# Shaping an antibody Fv against a Turicibacter conserved domain protein

The surface this antibody Fv covers on its target, a conserved domain protein from Turicibacter, is almost entirely helical and mixes charged, polar and hydrophobic side chains.

Target sequence: MQGIRKHLLQAQHDLRGKCEPASELIDRLRSEGKSMGEIEQALLNLNRIQGAYDSVETALRMLE

Starting design: VH: EVQLVQSGAEVKKPGASVKVSCKASGYILTRMYIHWVRQAPGQGLEWIGGIDVEKGEAVYRRKFQGRVTMTADTSTSTVYMELSSLRSEDTAVYYCAREYFGIPFGVWGQGTLVTVSS VL: DVQVTQSPSSLSASVGDRVTITCRSSQSLLDSRGAEKLSWYLHKPGKAPQLLIYEAEFRDSGVPDRFSGSGSGTDFTLTISSLQPEDFATYYCMQDYSGSATFGQGTKVEIK

The two are predicted to dock like this:
């Protein structure tokens, strides 16, 4: 069980490392005046990363 | 690049109040907390409190309860810390720091020097 | 109130040395997720603090791999495997168990 928790914590760490670049991309596209369609794909990607993080959090809580 | 930009240095007399602002760059308002940490001359780092930017809900270190108020303006992504009844021992550099997605204090503001002198 | 205490308060070392700083907590920092709620910061005069390690072992983005963290429960260690000139700074551990934070008193690292 402890080994499973360690892998899940590692996965959260890896996902955190993806959130910042994804958010910065959105900010850059907005500042460059890109269309909403161009920005939408970046928003969906950030949302997927955050959703994956939340799913790992739920798994960790279930293992308590 | 994520940045926290703080308001400029302040000089205050004992008994006055000071309000320091911290503006966060970026789109990410959810899961973001802004914390305040100070360092008095010759001292270590001291946590004051933190605020959930989206909800506007704050938690303060007991030492500061009653003298500190933290507020958030989500429309400008700006957090304010107001410290009242200032004393000379409140002279310090005040930092804001961002907790985001469980990373504690991963991004810091540049610091605001607050000097309390008669 | 959870307290953390660092050792040593200061040290002097040469470039290339292995440096070890310890942090001891008044209670366990292991939370319900199985994470150790202990982080390490570097602070140079005139600059903002910089996060090095969080949850005892994870390096923040951009932190060189000569910095590593270890420990569990109440005893934690920051190791600098080969000290560089830019590592002259004061180092702080911080606990954030239960939503409040406490910093250690700091460890000043001076380069000979």
């Amino acid at each position: 069980m402890q080994g499973i928790r360690k892998h899940l914590l590692q996965a959260q760490h890896d996902l955190r490392g993806k959130c910042e670049p994804a958010s910065e991309l959105i900010d850059r596209l907005r500042s460059e005046g890109k269309s909403m369609g161009e920005i939408e794909q970046a928003l969906l990607n950030l949302n997927r990363i955050q959703g994956a993080y939340d799913s790992v959090e739920t798994a960790l809580r279930m293992l308590e | 690049e994520v940045q926290l930009v703080q308001s400029g240095a302040e000089v205050k007399k004992p008994g006055a109040s000071v309000k320091v602002s911290c503006k966060a760059s970026g789109y990410i308002l959810t899961r973001m907390y802004i914390h305040w940490v100070r360092q008095a001359p010759g001292q270590g780092l001291e946590w004051i409190g933190g605020i959930d930017v989206e909800k506007g809900e704050a938690v303060y270190r007991r030492k500061f309860q009653g003298r500190v108020t933290m507020t958030a303006d989500t429309s400008t992504s700006t957090v304010y810390m107001e410290l009242s009844s200032l004393r000379s021992e409140d002279t310090a550099v005040y930092y804001c720091a961002r907790e985001y997605f469980g990373i504690p204090f991963g991004v810091w503001g540049q610091g605001t020097l607050v000097t309390v002198s008669s | 109130d959870v307290q953390v205490t660092q050792s040593p308060s200061s040290l002097s070392a040469s470039v290339g040395d292995r440096v070890t700083i310890t942090c001891r907590s008044s209670q366990s920092l292991l939370d319900s997720r199985g994470a150790e709620k202990l982080s390490w910061y570097l602070h140079k005069p005139g600059k903002a603090p910089q996060l090095l390690i969080y949850e005892a072992e994870f390096r923040d983005s951009g932190v060189p791999d000569r910095f590593s963290g270890s420990g569990s429960g109440t005893d934690f260690t920051l190791t600098i495997s080969s000290l560089q000139p830019e590592d002259f700074a004061t180092y702080y551990c911080m606990q954030d168990y239960s939503g409040s934070a406490t910093f250690g008193q700091g460890t000043k690292v001076e380069i000979k």

All structures and binding changes here come from a computational model's assessment of each variant, not from measurement. Binder residues are marked VH or VL, and unmarked residues belong to the target. Numbering is sequential along each chain. The starting design is the first running best.

## Round 1

Are VL R33I and VL F58Y likely to reinforce the interaction with the target?

Prediction: No, they likely undermine it. VL R33 forms a salt bridge with E57 and a hydrogen bond with Q12, which isoleucine trades for packing against L60, R61 and E64. VL F58 lies against L9, Q10 and H13, whereas tyrosine keeps only H13. Either substitution could be responsible.

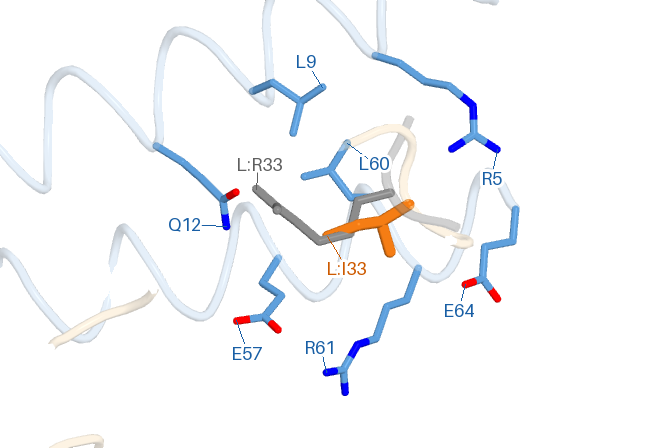
VL R33I near Q12, E57 and L60, with the old side chain gray, the new one orange and target residues blue. The close-ups each come from a single predicted structure, whose polar contacts are dashed; the description keeps to bonds found in a majority of the models.

## Round 2

How would you characterise the impact of VH Y27F on the bound state?

Prediction: It is essentially unaltered. Tyrosine rests against I26, R30 and L43, with a backbone hydrogen bond to D27, while phenylalanine only grazes S23 and D27. The contacts do not explain why this costs so little.

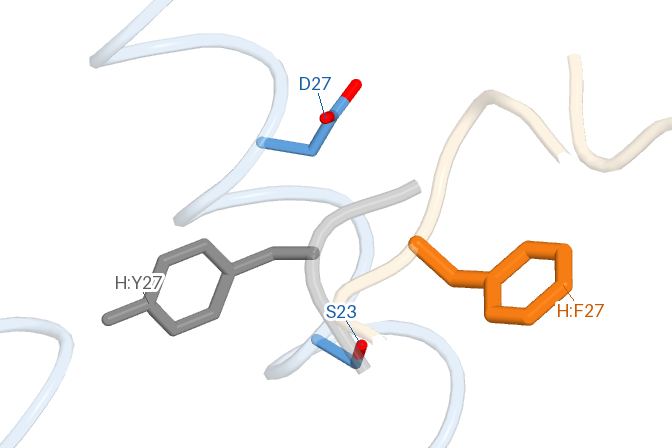
VH Y27F beside S23 and D27, with the old binder overlaid on the new pose.

## Round 3

Does the VH I28L variant bind more tightly than the running best?

Prediction: No, about as tightly. Isoleucine touches S23 and leucine finds no lasting partner, suggesting that this contact contributes little.

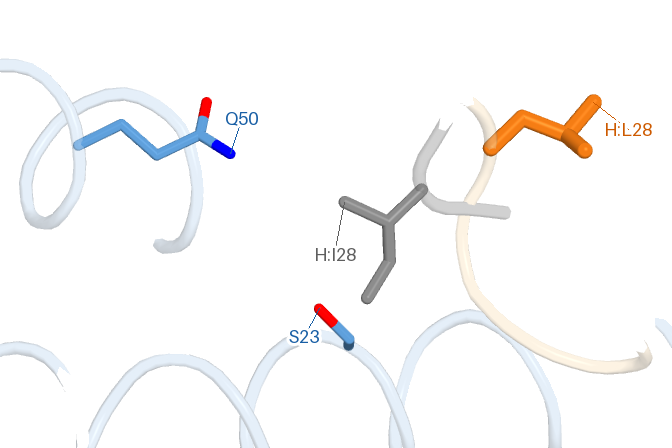
VH I28L with S23 and Q50.

## Round 4

Does the VL R33Q variant bind less well than the running best?

Prediction: Yes, less well. Glutamine leans on L60 but loses the links to Q12 and E57, and VH F101 stops packing against R16. Arginine's reach and charge apparently outweigh any repulsion from nearby R16.

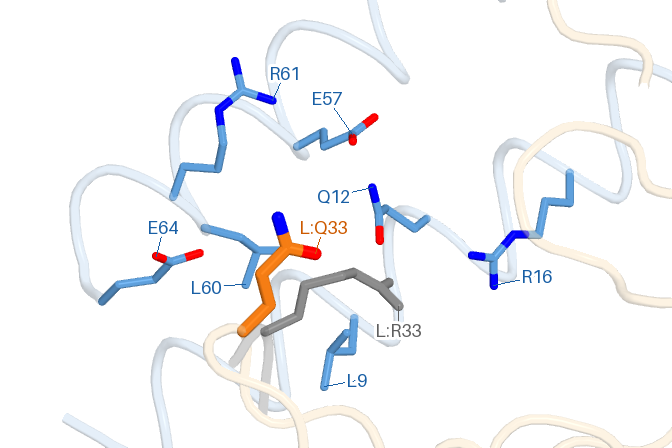
VL R33Q among Q12, R16, E57 and L60.

## Round 5

Are VH Y100F, VL R33Y and VL F58Y likely to strengthen the interaction?

Prediction: No, they likely weaken it greatly. The substitutions remove the hydroxyl of VH Y100, a residue that hydrogen-bonds to Q50, and the charge that pairs with E57. The variant cannot be placed reliably, so its new contacts are unknown.

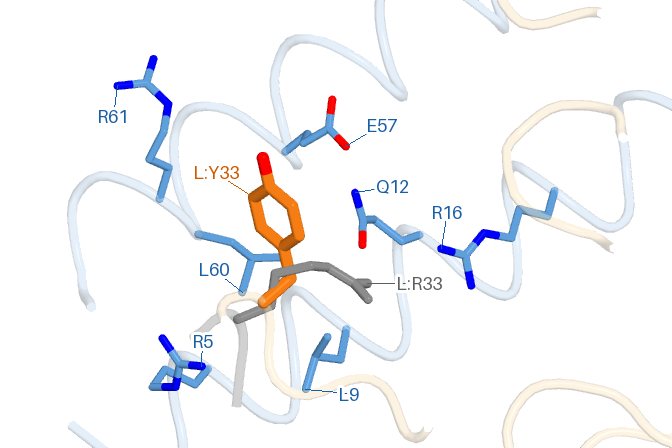
VL R33Y with Q12, R16 and E57.

## Round 6

What do VL R33G and VL G34T do to the bound state?

Prediction: They destabilise it. VL G33 makes a backbone hydrogen bond to E64, and VL T34 makes one to R5 where glycine merely brushed L9. These seem poor compensation for arginine's bonds to Q12 and E57.

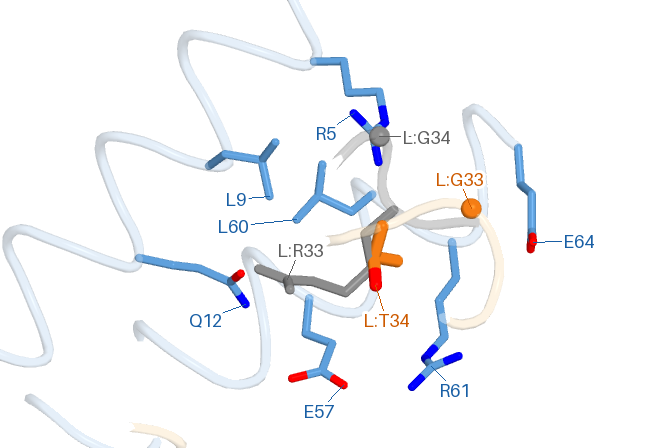
VL R33G and VL G34T near R5, Q12, E57 and E64.

## Round 7

With VH R31H and VL R33D, does the Fv bind more tightly than the running best?

Prediction: No, far less tightly. Both arginines form salt bridges, VH R31 with D54 and VL R33 with E57. Aspartate could turn the latter attraction into repulsion, but no trustworthy structure emerges to show this.

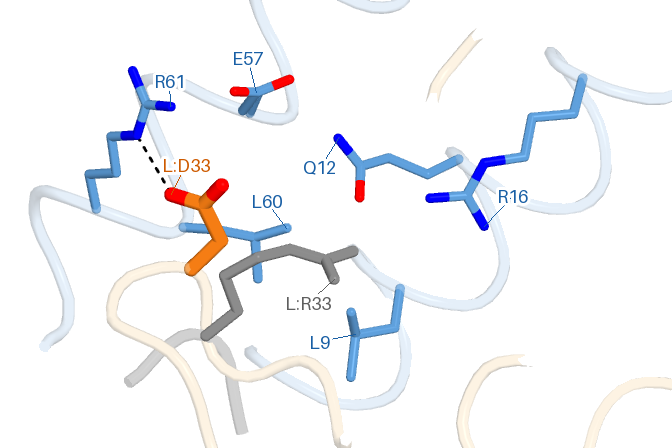
VL R33D with Q12, R16 and E57.

## Round 8

Does a variant carrying VH F101M, VL A35I and VL F58Y bind less well than the running best?

Prediction: Yes, less well. Methionine keeps the backbone hydrogen bonds to R16 and Y53 but loses C19. VL I35 touches L9 as alanine does, while VL Y58 again gives up L9 and Q10. The bond from VL R33 to Q12 also disappears, leaving several possible causes.

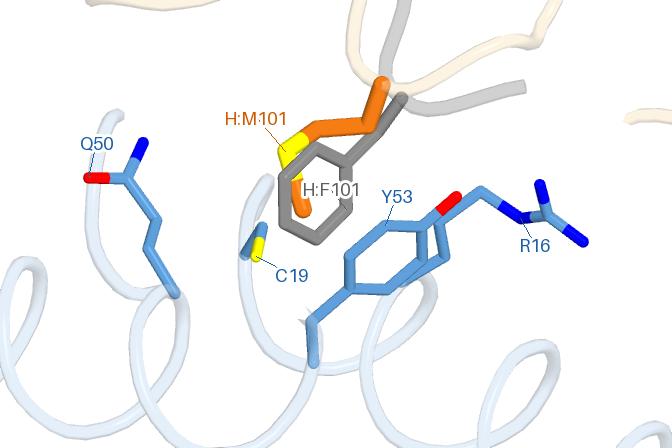
VH F101M among R16, C19, Q50 and Y53.

## Round 9

Is the interaction likely to be reinforced by VH G102F?

Prediction: No, it is likely undermined. Glycine scarcely meets R16 and Y53. The new ring packs against Y53, but VL A35 loses L9, so bulk here may disturb the fit elsewhere.

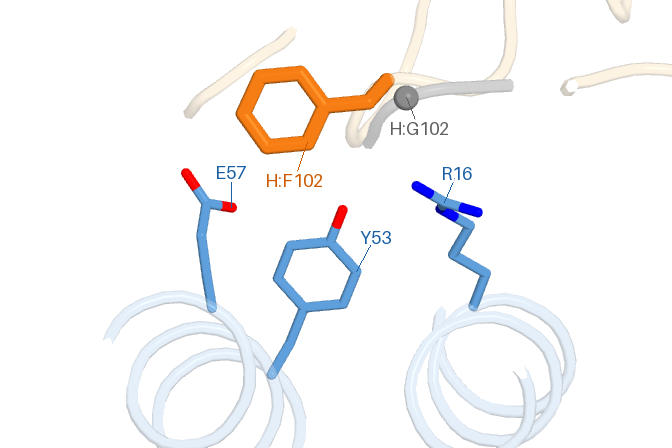
VH G102F near R16, Y53 and E57.

## Round 10

How do VH I28S, VH Y100V and VL F58L affect the bound state?

Prediction: It is destabilised. The smaller VH side chains lose the S23 contact and the Q50 hydrogen bond, respectively, and VL L58 holds H13 without L9 or Q10. A new backbone bond from VL G34 to Q2 apparently cannot offset these losses.

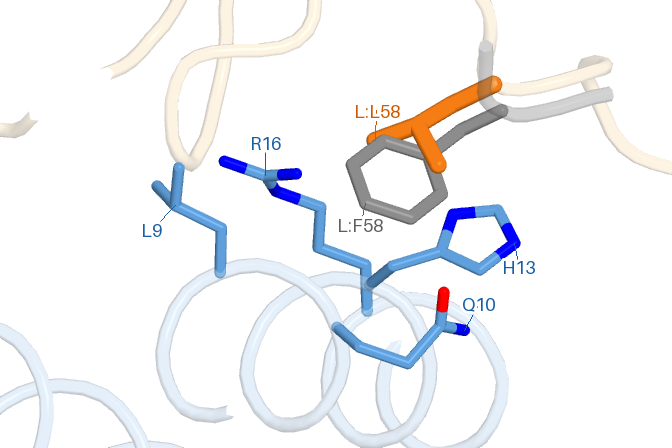
VL F58L beside L9, Q10, H13 and R16.

## Round 11

Do VH I28Y, VL S32K and VL A35Y give tighter binding than the running best?

Prediction: No, binding is looser. VH Y28 exchanges S23 for L43 and L46, and VL Y35 adds L60 and a hydrogen bond to Q12. However, VL K32 loses serine's hydrogen bond to E64, and VL R33 loses Q12, perhaps displaced by the nearby tyrosine. New contacts can come at the expense of existing ones.

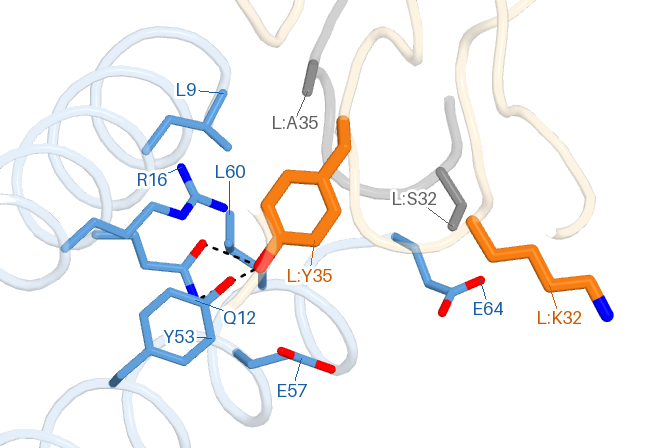
VL A35Y and VL S32K near L9, Q12, L60 and E64.

## Round 12

Does the variant with VH F101M alone bind less well than the running best?

Prediction: No, it binds better and becomes the running best. Methionine preserves the backbone bonds to R16 and Y53 and the packing against C19, Q50 and Y53, though not R16. VH R31 also gains contact with Q50. A flexible side chain may settle between these residues more easily than a rigid ring. By inference, the setback in round 8 involves the accompanying VL substitutions.

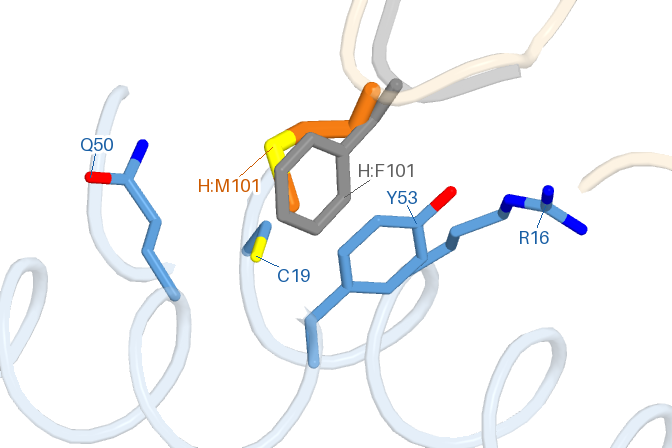
VH F101M with R16, C19, Q50 and Y53.

## Round 13

Are VH Y100I, VH G102E and VL F58H likely to reinforce the interaction?

Prediction: No, they likely undermine it severely. VH Y100 now touches E20 and hydrogen-bonds to S23 and Q50, all of which isoleucine forfeits. VH E102 bonds to Y53 but brings negative charge near E57, a probable repulsion that glycine avoids. VL H58 retains only H13.

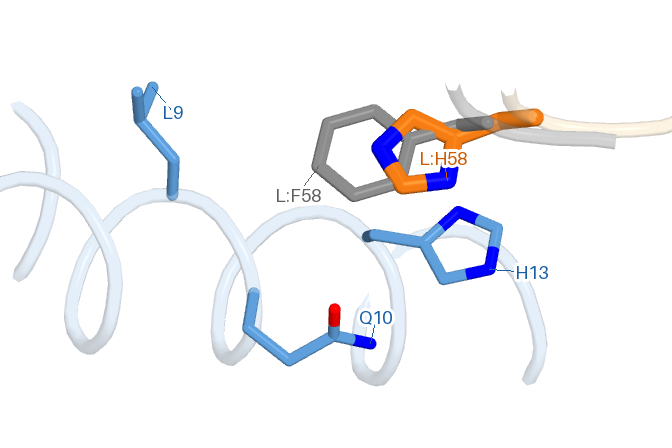
VL F58H beside L9, Q10 and H13.

## Round 14

How would you describe the effect of VH Y27F and VL E57D on the bound state?

Prediction: It is stabilised, and both substitutions carry forward. The shorter VL D57 keeps the salt bridge to K6. VH F27 loses R30 and its backbone bond to D27, but VH G26 and VH I28 gain backbone bonds to D27 and S23. Meanwhile, VH Y100 loses its hydrogen bonds. The neutral result of round 2 points toward aspartate, but the background differs, so neither substitution earns sole credit.

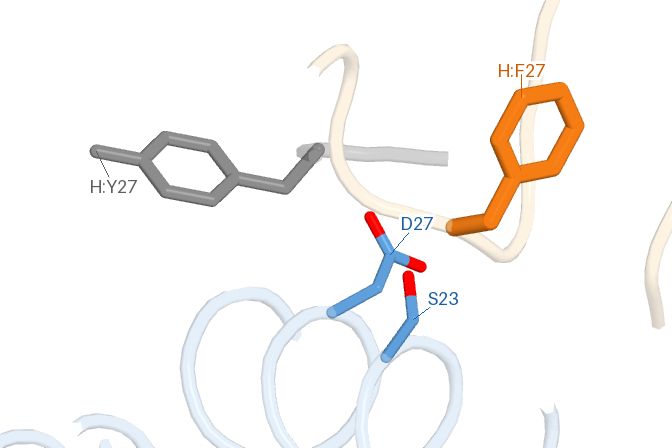
VH Y27F near S23 and D27, with the old binder overlaid on the new pose.

## Round 15

With VH F27Y, VH R98K and VH Y100K, does the Fv bind more tightly than the running best?

Prediction: Yes, more tightly, and all three carry forward. The binder shifts, and the restored tyrosine lies against S23, I26, L43 and L46, regaining its backbone bond to D27. The salt bridge to E20 passes from VH R98 to VH K100, which replaces a ring resting on C19 and E20. VH K98 has no lasting contact, while VH L29 gains S23 and L46. The benefit may come from this rearrangement as a whole.

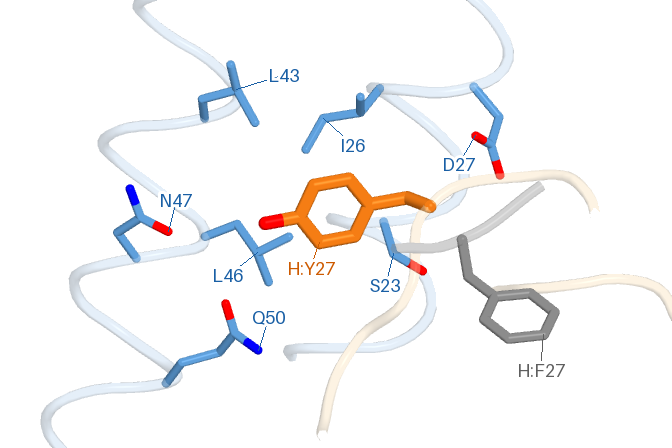
VH F27Y among S23, I26, D27, L43 and L46, with the old binder overlaid on the new pose.

## Round 16

Does the variant with VH G102V and VL G34W bind less well than the running best?

Prediction: Yes, far less well. VH G102 sits at the edge of R16 and Y53, and VL G34 makes a backbone bond to Q2. Larger residues may crowd or strain these loops, although the variant's placement is too uncertain to tell.

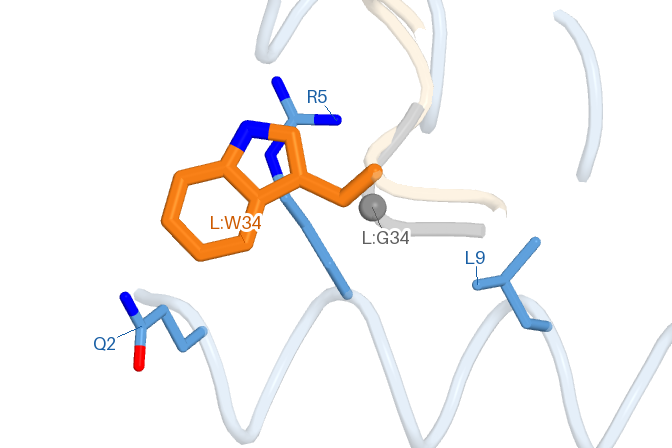
VL G34W with Q2, R5 and L9.

## Round 17

Is VL F58W likely to strengthen the interaction?

Prediction: No, it likely weakens it sharply. Tryptophan keeps Q10 and H13 but loses L9. VL D57 also loses its salt bridge to K6, and VH K100 no longer packs against E20. The larger ring seems to fit poorly enough to unsettle other contacts.

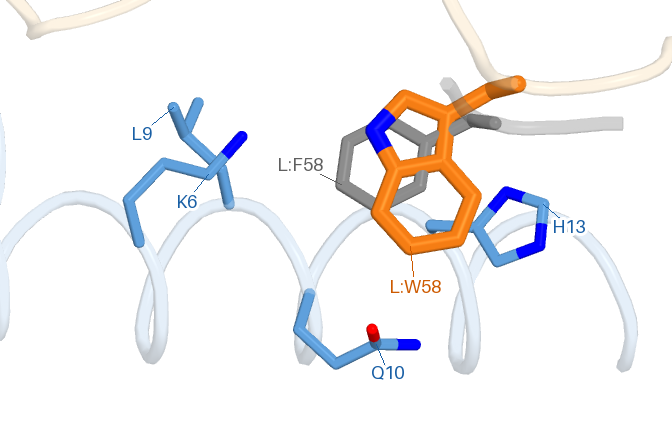
VL F58W beside K6, L9, Q10 and H13.

## What this target wants from a binder

The best design comes from round 15 and is predicted to bind far better than the start. It carries VH R98K, VH Y100K, VH F101M and VL E57D.

Final design: VH: EVQLVQSGAEVKKPGASVKVSCKASGYILTRMYIHWVRQAPGQGLEWIGGIDVEKGEAVYRRKFQGRVTMTADTSTSTVYMELSSLRSEDTAVYYCAKEKMGIPFGVWGQGTLVTVSS VL: DVQVTQSPSSLSASVGDRVTITCRSSQSLLDSRGAEKLSWYLHKPGKAPQLLIYEADFRDSGVPDRFSGSGSGTDFTLTISSLQPEDFATYYCMQDYSGSATFGQGTKVEIK

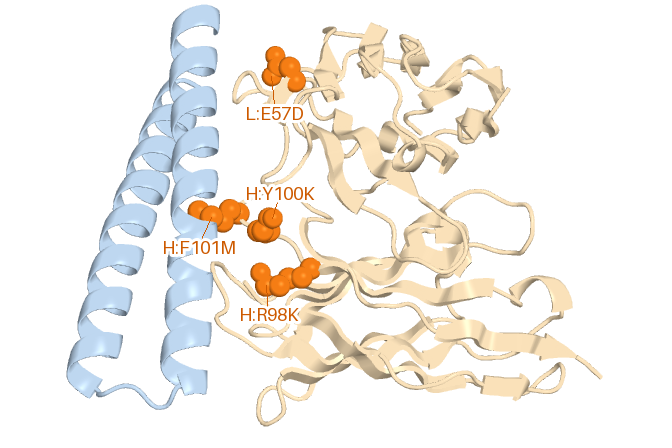
The final complex, with the target pale blue, the binder pale orange and side chains that differ from the start as orange spheres.

In VH, the predictions favor flexible, hydrophobic VH M101 against R16, C19 and Y53, and a positive charge within reach of E20, supplied by VH K100. VH Y27 and VH L29 cover the patch around S23 and L46, although phenylalanine is tolerated at VH position 27 in earlier designs.

In VL, they favor the long, positive VL R33 for E57 and Q12, and an acidic residue such as VL D57 facing K6. They also favor VL F58, the only side chain tried there that spans L9, Q10 and H13.

The predictions discourage replacing VL R33 or VL F58 and adding bulk at VH G102. Larger residues at VL S32, VL G34 and VL A35 also appear only in variants computed to bind less well, but that warning is softer because none is tested alone.